Target, a bacterial GIY-YIG domain-containing protein: MENWTLTWTKLTPLEKKSVEALPNDLPGVYRLSYKAEDGNYYVFYVGKAEDINVRLSQHLSPNEDNVCIKNYISTKSCFFRYAKITESYIRDAAEKQMYKQHEPTCNDKEPDGRDDVKVNLT

Starting design, a 69-residue minibinder: QNLDITPEEAARMSIDELRVHRRMVRERMDELRQTNPKAPAAQAELARDKQALRVIQAAIDRAKEAQKQ

Modelled complex:
């Protein structure tokens, strides 16, 4: 079994200004969350990308195809965190494990990923 | 409004229908968290929603296993 530890960024408001400030060529995984009335943050989407800047920009775009994401961004106070992951197969495993851990509302399908690659999501 | 589901009802649904129902349940849970999650009525509804999710996921898993045949 392979084991990997990720370095997560701090919670950042999911808004155009913050996303535009991200580096280019940023492969990795990310989580979208909303802040609830109880003060807690709940993850509603997990994803992977070759370029996280581009992917998060797409989520904020009027052309976002995922209606669930579009609705949550328009009606809730949303935030993101990401972790850089250079290797595609590690991104796949991380996305699957984040899906299992968070049961995110806006991910309709379980991602594919290797079960022999363990990623520390904390 | 009523998102409760029995194992028998879930068994009659396609994987695509189950995924839609699962999202509806998860959305309701998010809405409850967003408004007044500590109210007893909200906690009771969250508990019913968690049960519904267990039933739905079991049905999805069963249907996916059958597709491998």
């Amino acid at each position: 079994m392979e084991n990997w530890t990720l370095t997560w960024t701090k919670l950042t408001p999911l808004e155009k200004k913050s996303v535009e400030a991200l580096p280019n060529d940023l492969p990795g995984v990310y989580r979208l969350s909303y802040k609830a009335e109880d003060g807690n943050y709940y993850v509603f989407y997990v994803g992977k990308a070759e370029d996280i800047n581009v992917r998060l920009s797409q989520h904020l775009s009027p052309n976002e195809d995922n209606v669930c994401i579009k609705n949550y961004i328009s009606t809730k106070s949303c935030f993101f965190r990401y972790a850089k992951i250079t290797e595609s197969y590690i991104r796949d495993a991380a996305e699957k494990q984040m899906y299992k851990q968070h049961e995110p509302t806006c991910n309709d399908k379980e991602p594919d990923g290797r079960d022999d690659v363990k990623v520390n999501l904390t | 409004q009523n998102l409760d589901i029995t194992p028998e009802e879930a068994a009659r649904m396609s994987i695509d229908e189950l995924r839609v129902h699962r999202r509806m349940v998860r959305e309701r849970m998010d809405e409850l968290r967003q408004t007044n999650p500590k109210a007893p009525a909200a906690q009771a509804e969250l508990a019913r929603d968690k049960q519904a999710l267990r039933v739905i996921q079991a049905a999805i898993d069963r249907a996916k296993e059958a597709q491998k045949q």

The site on the target comprised strand residues around Tyr34 and Tyr42, helical residues including Tyr72 and Tyr99, and loops, notably the stretch from Glu103 to Glu110. The binder faced it mainly with helix 2, while helix 3 lay near the target's Glu110. All structures and binding outcomes here were predicted by computer, not measured in the laboratory. Each design was made from the current lead, initially the starting design, and its mutations were kept only if it took over that role.

## Design 1: R23H and R26K

In predicted binding, R23H with R26K was a large step backward from the starting design. Binder Arg23 had formed a salt bridge with target Asp108, while binder Arg26 had rested against the target's Glu103 and Thr105 and hydrogen-bonded to its Pro104 backbone. The variant could not be placed reliably. Histidine is short and mostly neutral, and lysine lacks arginine's flat guanidinium group, so either could have contributed.

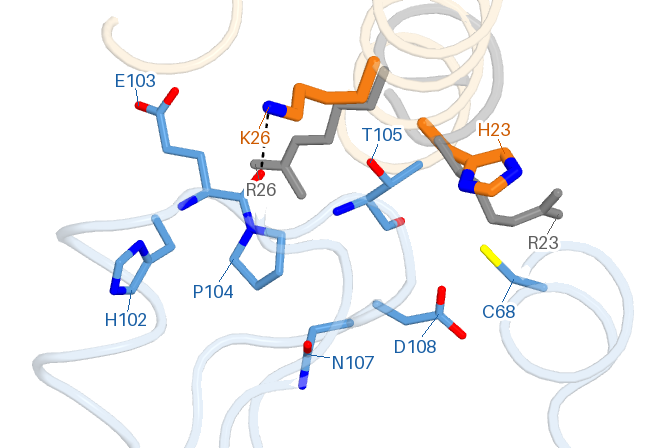
R23H and R26K, with old side chains in gray, new ones in orange and target residues, including Glu103, Thr105 and Asp108, in blue. Each close-up shows one of several predicted models, with close polar atoms joined by dashes; some don't hold up in repeat predictions, and the text doesn't count them.

## Design 2: R23H, R33K and Q34P

With R23H, R33K and Q34P, the binder was predicted to rank far below the current lead. Besides the Arg23 salt bridge, the mutations put at risk binder Arg33's packing on target Tyr42 and binder Gln34's contacts with target Tyr34 and the Lys35 backbone. No dependable complex emerged. Proline may also have distorted helix 2, but the effects could not be separated.

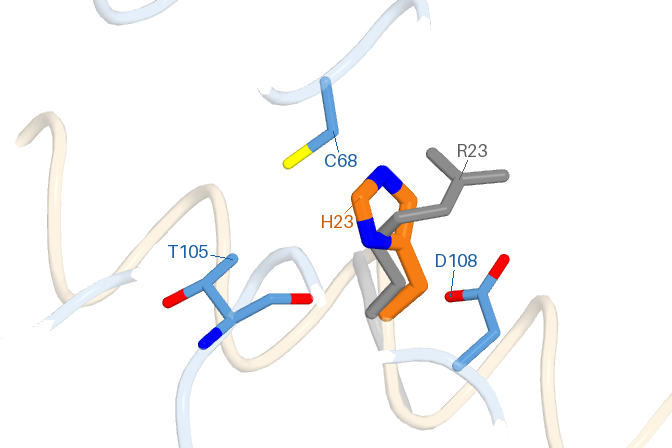
R23H overlaid on the earlier design's pose, with target Cys68, Thr105 and Asp108.

## Design 3: R26G and D49N

Introducing R26G and D49N raised the binder's predicted affinity, and this design became the current lead. Binder Gly26 gave up the arginine's contacts but made a backbone hydrogen bond to target Thr105. Binder Arg22 let go of the target's Asp108 backbone, settled against Tyr99 and bonded to the backbone at Pro104 and Asn107. Residue 49, in binder helix 3, had no lasting contact before or after. Glycine may have made room for Arg22, although neither mutation was tested alone.

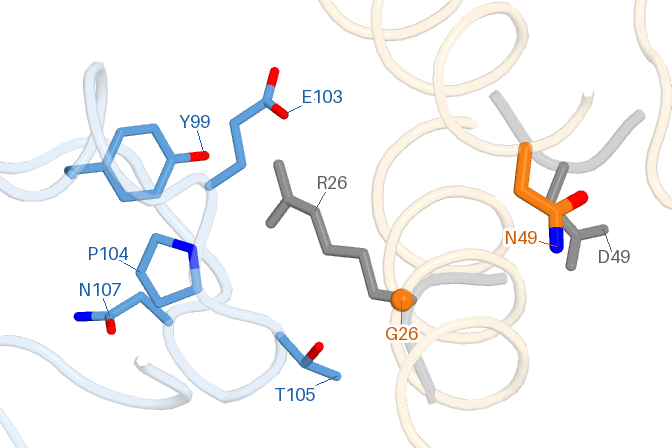
R26G and D49N, with target Tyr99, Pro104, Thr105 and Asn107.

## Design 4: R22I

For modelled binding, R22I was a major setback from the current lead, leaving the binder's position uncertain. Binder Arg22 had both leaned on target Tyr99 and donated hydrogen bonds to the target's loop backbone. Isoleucine is shorter and has no side-chain donor, which probably left the carbonyls of Pro104 and Asn107 without their partner.

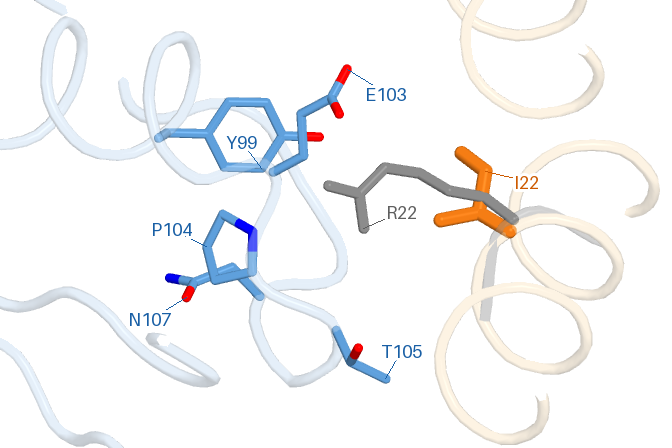
R22I overlaid on the earlier design's pose, with target Tyr99, Pro104 and Asn107.

## Design 5: R22Q, P37G and Q51E

Carrying R22Q, P37G and Q51E, the binder was expected to rank well below the current lead, and it found no convincing placement. Glutamine can donate hydrogen bonds but lacks the reach and charge of binder Arg22. Glycine removed the ring of binder Pro37, a loop residue that had lain against target Glu37 and Asp38. Binder Gln51 had made no consistent contact, so the other two mutations were the likelier causes.

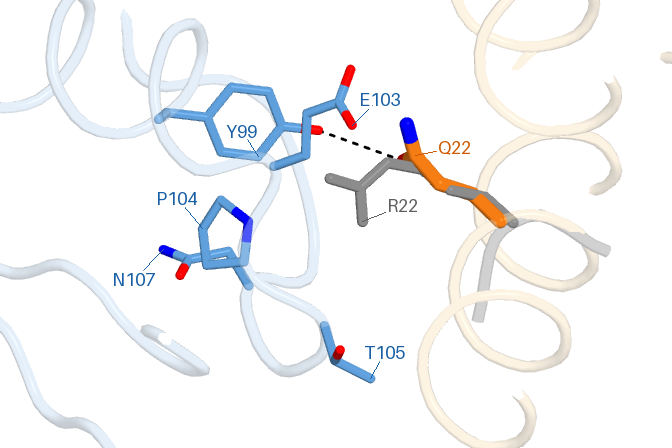
R22Q, with target Tyr99, Pro104 and Asn107.

## Design 6: D30H

Introducing D30H sharply lowered the computed affinity. Binder Asp30, in helix 2, had hydrogen-bonded to the target's Tyr34, Tyr72 and Thr105 while nestling against both tyrosines. A compact carboxylate is well suited to accepting bonds from clustered hydroxyl groups. The bulkier histidine ring presumably could not reproduce that arrangement, and no reliable complex was obtained.

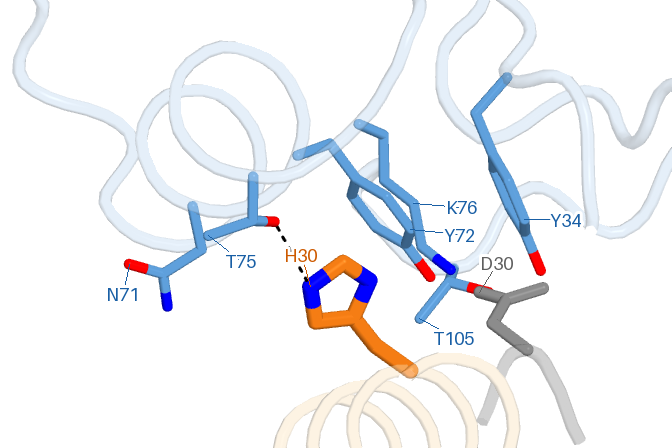
D30H, with target Tyr34, Tyr72 and Thr105.

## Design 7: Q34E and Q57R

In terms of predicted binding, Q34E with Q57R fell far behind the current lead, with no well-defined binding mode. Binder Gln34 had touched target Tyr34 and Lys76 and bonded to the Lys35 backbone. Glutamate replaced its amide with a negative charge, not far from the target's acidic Glu37 and Asp38. Binder Gln57, in helix 3, had only grazed target Tyr99 and Glu110. This design alone could not show which mutation was responsible.

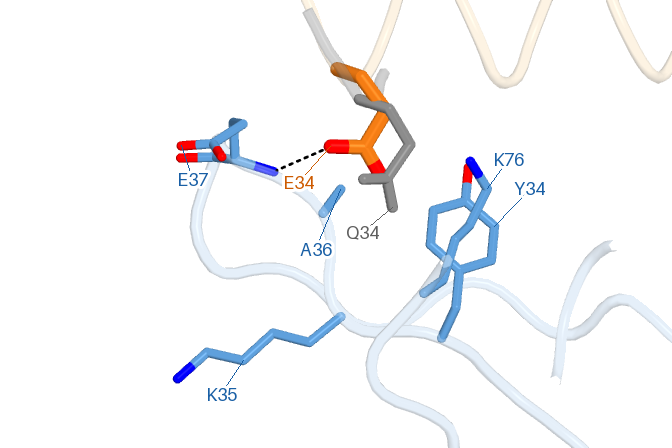
Q34E, with target Tyr34, Lys35, Glu37 and Lys76.

## Design 8: R22F and Q57D

With R22F and Q57D, the binder's predicted rank lay far below the current lead's. Phenylalanine might pack against target Tyr99, but it cannot supply the hydrogen bonds that binder Arg22 had made. Aspartate at binder position 57 also brought negative charge toward target Glu103 and Glu110. Both explanations remained inferences, since the variant's placement was unreliable.

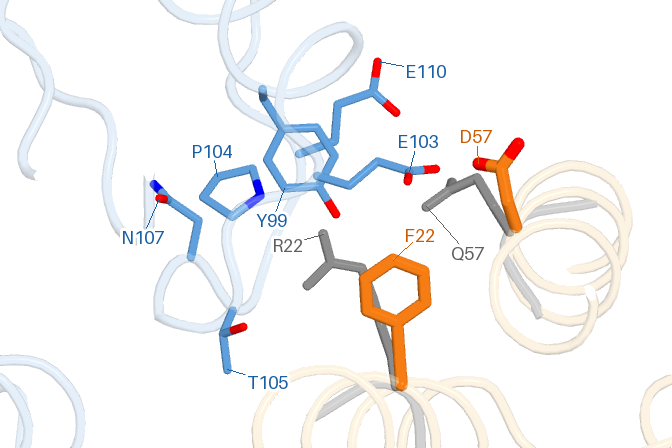
R22F and Q57D overlaid on the earlier design's pose, with target Tyr99, Glu103, Asn107 and Glu110.

## Design 9: R19N and D30Q

Introducing R19N and D30Q greatly reduced the expected affinity and left the complex unresolved. Binder Arg19 had packed against target Lys109 despite their like charges, so asparagine could have eased repulsion while losing contact. Glutamine at binder position 30 is longer than aspartate and neutral. As with D30H, disturbed bonding to the target's hydroxyl groups was a plausible cause, though not isolated here.

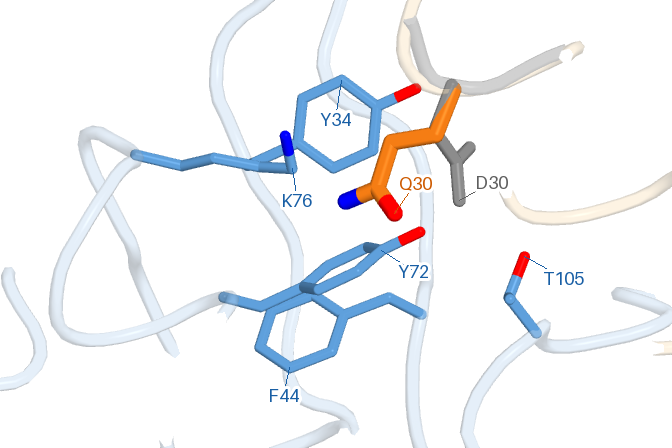
D30Q overlaid on the earlier design's pose, with target Tyr34, Tyr72 and Thr105.

## Design 10: E27K

In modelled binding, E27K was a long step back from the current lead and gave no trustworthy complex. Binder Glu27 had merely brushed target Tyr72 and Thr105, so its contacts did not explain the loss. The charge reversal may have unsettled helix 2, which was already rich in arginine.

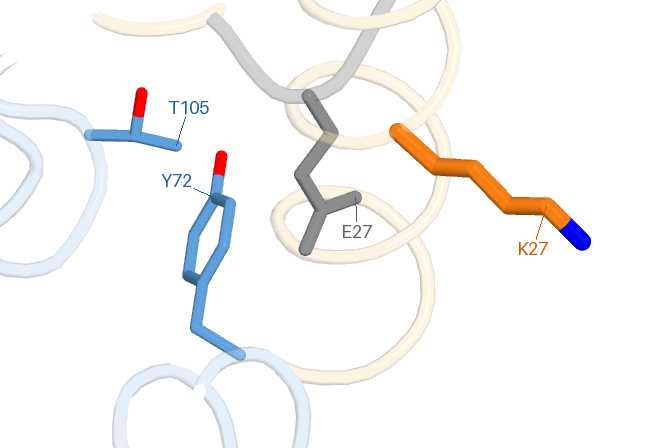
E27K, with target Tyr72 and Thr105.

## Design 11: V20E

With V20E, the binder was predicted to rank far beneath the current lead, and its position on the target became uncertain. Binder Val20, in helix 2, had no persistent target contact, so the interface offered no explanation. An indirect effect on the binder's structure or charge was possible.

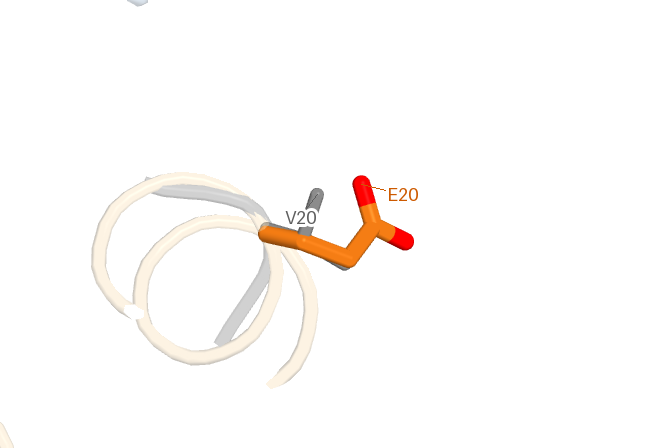
V20E overlaid on the earlier design's pose, with no target residue close enough to be drawn.

## Design 12: Q34L and K38I

Introducing Q34L and K38I lowered the predicted affinity steeply, and no credible complex formed. Leucine could not make binder Gln34's side-chain hydrogen bonds, and its branched shape may have fitted poorly between target Tyr34 and Lys76. Binder Lys38, in a loop, had no regular contact, but replacing it removed a positive charge. Either mutation could have mattered.

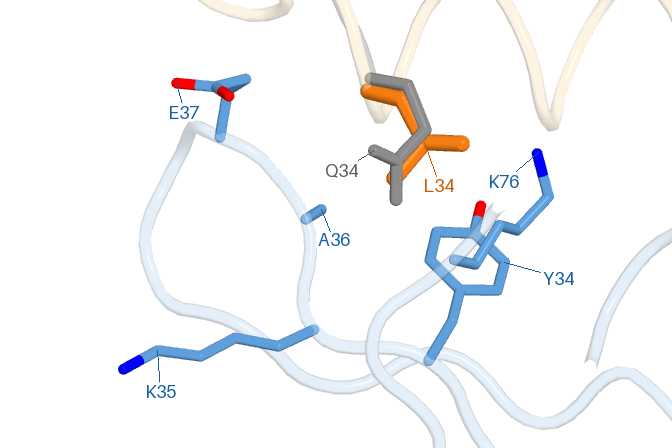
Q34L overlaid on the earlier design's pose, with target Tyr34, Lys35 and Lys76.

## Design 13: E27D and R33N

For computed binding, E27D with R33N was a marked retreat from the current lead, without a settled binding mode. Binder Arg33 had lain against target Tyr34 and Tyr42 and shared a backbone-to-backbone hydrogen bond with target Glu37. Asparagine offers much less surface to aromatic rings. E27D preserved the charge, but both new residues favor helices less than those they replaced.

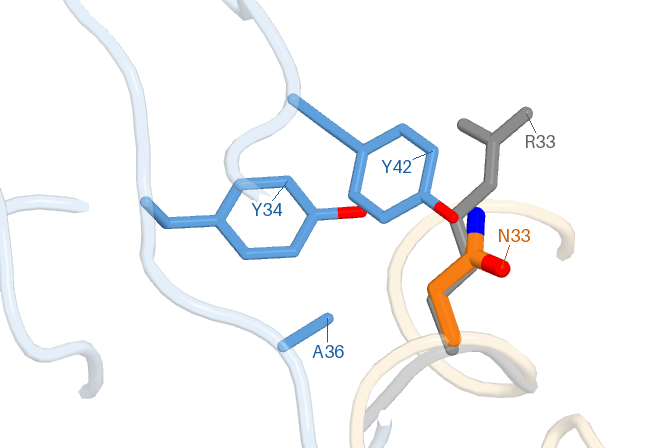
R33N overlaid on the earlier design's pose, with target Tyr34, Ala36 and Tyr42.

## Design 14: D30F and R33D

With D30F and R33D, the binder was expected to rank far below the current lead and could not be positioned with any certainty. Phenylalanine put a large nonpolar ring where binder Asp30 had accepted hydrogen bonds. Aspartate at binder position 33 shortened the side chain and reversed its charge near target Glu37 and Asp38. Either might have been enough.

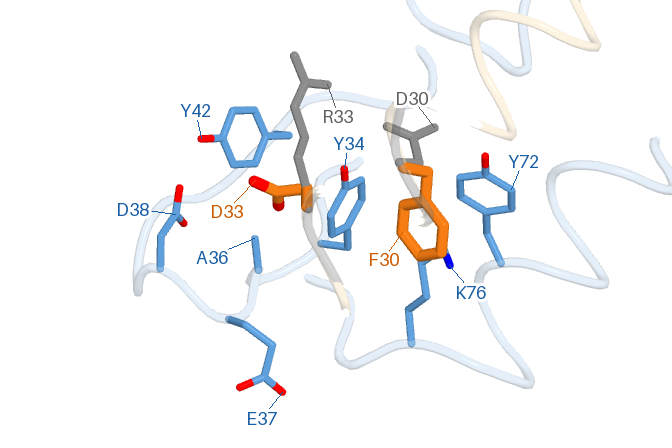
D30F and R33D overlaid on the earlier design's pose, with target Tyr34, Glu37, Asp38, Tyr42 and Tyr72.

## Design 15: E9Q, G26R and Q34M

Introducing E9Q, G26R and Q34M raised the predicted affinity, making this design the current lead. The restored binder Arg26 again packed on target Glu103 and Thr105 and bonded to the Pro104 backbone. Binder Arg22 swung back to the target's Asp108 backbone, and binder Glu27 rested on target Thr105. Binder Met34 kept the packing against target Tyr34 and Lys76 but lost the bond to Lys35, suggesting that this bond was dispensable. Residue 9, in binder helix 1, stayed out of contact.

No single mutation could be credited. Because position 26 had now changed in both directions in improved designs, neither glycine nor arginine was shown to be preferable.

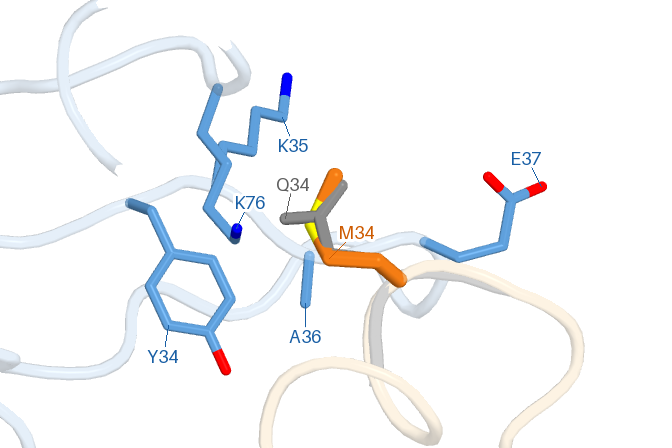
Q34M, with target Tyr34, Lys35 and Lys76.

## Design 16: E27Q and R33E

In terms of predicted binding, E27Q with R33E was a severe step backward from the current lead. Binder Glu27 had packed on target Thr105, and glutamine kept its size while removing its charge. Glutamate replaced binder Arg33, the partner of target Tyr42, and may have been repelled by target Asp38. With no reliable complex, the loss could not be apportioned.

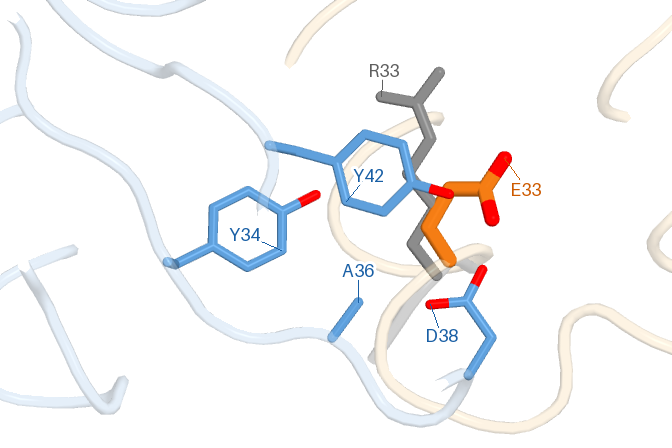
R33E overlaid on the earlier design's pose, with target Tyr34, Asp38 and Tyr42.

## Design 17: Q57R

With Q57R, the binder was predicted to rank above the current lead, which it replaced. Binder Gln57 had held no stable contact, whereas Arg57 reached from helix 3 to form a salt bridge with target Glu103. Binder Arg22 exchanged its hydrogen bonds to target Tyr99 and the Asp108 backbone for bonds to the backbone of Glu103, Pro104 and Asn107, while binder Arg26 released Pro104. A long, positive side chain appeared to suit this acidic patch. The result cast suspicion on Q34E in design 7, although that design had a different parent.

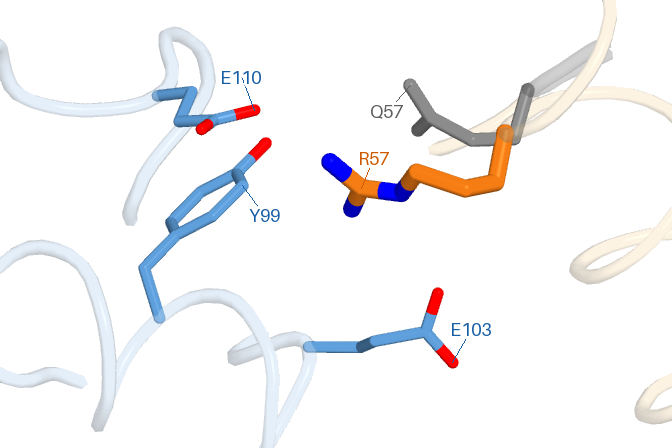
Q57R, with target Tyr99, Glu103 and Glu110.

## Design 18: R23M

Introducing R23M greatly lowered the modelled affinity, and the binder lost its defined placement. Binder Arg23 had packed on target Cys68 and Thr105, hydrogen-bonded to the Thr105 backbone and formed a salt bridge with Asp108. Methionine retains a long, flexible chain but lacks the charged tip. Its poor showing, like that of both R23H designs, suggested that the polar interactions mattered.

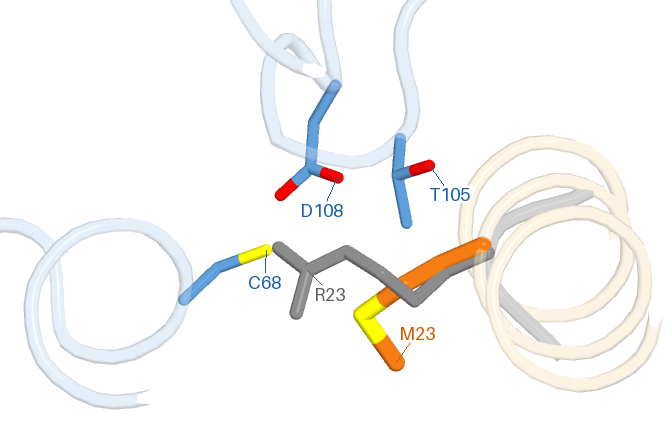
R23M overlaid on the earlier design's pose, with target Cys68, Thr105 and Asp108.

## The resulting binder

Design 17 was the best overall: QNLDITPEQAARMSIDELRVHRRMVRERMDELRMTNPKAPAAQAELARNKQALRVIRAAIDRAKEAQKQ

It differed from the start by E9Q, Q34M, D49N and Q57R. Its predicted binding was far better, and its interface was modelled with confidence.

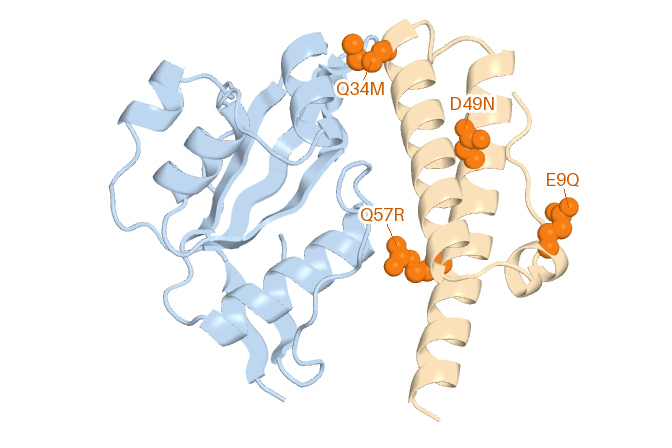
The whole final complex, with the target pale blue, the binder pale orange and side chains that differ from the start as orange spheres.

## What the target wanted

The predictions favored long, positive hydrogen-bond donors facing the target's acidic loop: binder Arg22 for the backbone from Glu103 to Asn107, Arg23 for Asp108 and Arg57 for Glu103. They also favored the small carboxylate of binder Asp30 among the hydroxyls of target Tyr34, Tyr72 and Thr105. Single mutations supported each of these choices.

Less certainly, they favored binder Arg33 against target Tyr42 and an unbranched, neutral methionine or glutamine at binder position 34, against target Tyr34 and Lys76. Binder position 26 accommodated either arginine or glycine.

The predictions argued against uncharged residues at binder positions 22 and 23, larger residues at 30 and, tentatively, acidic residues at 33, 34 and 57. They also favored retaining binder Val20 and Glu27, where single mutations were costly despite little or no contact with the target.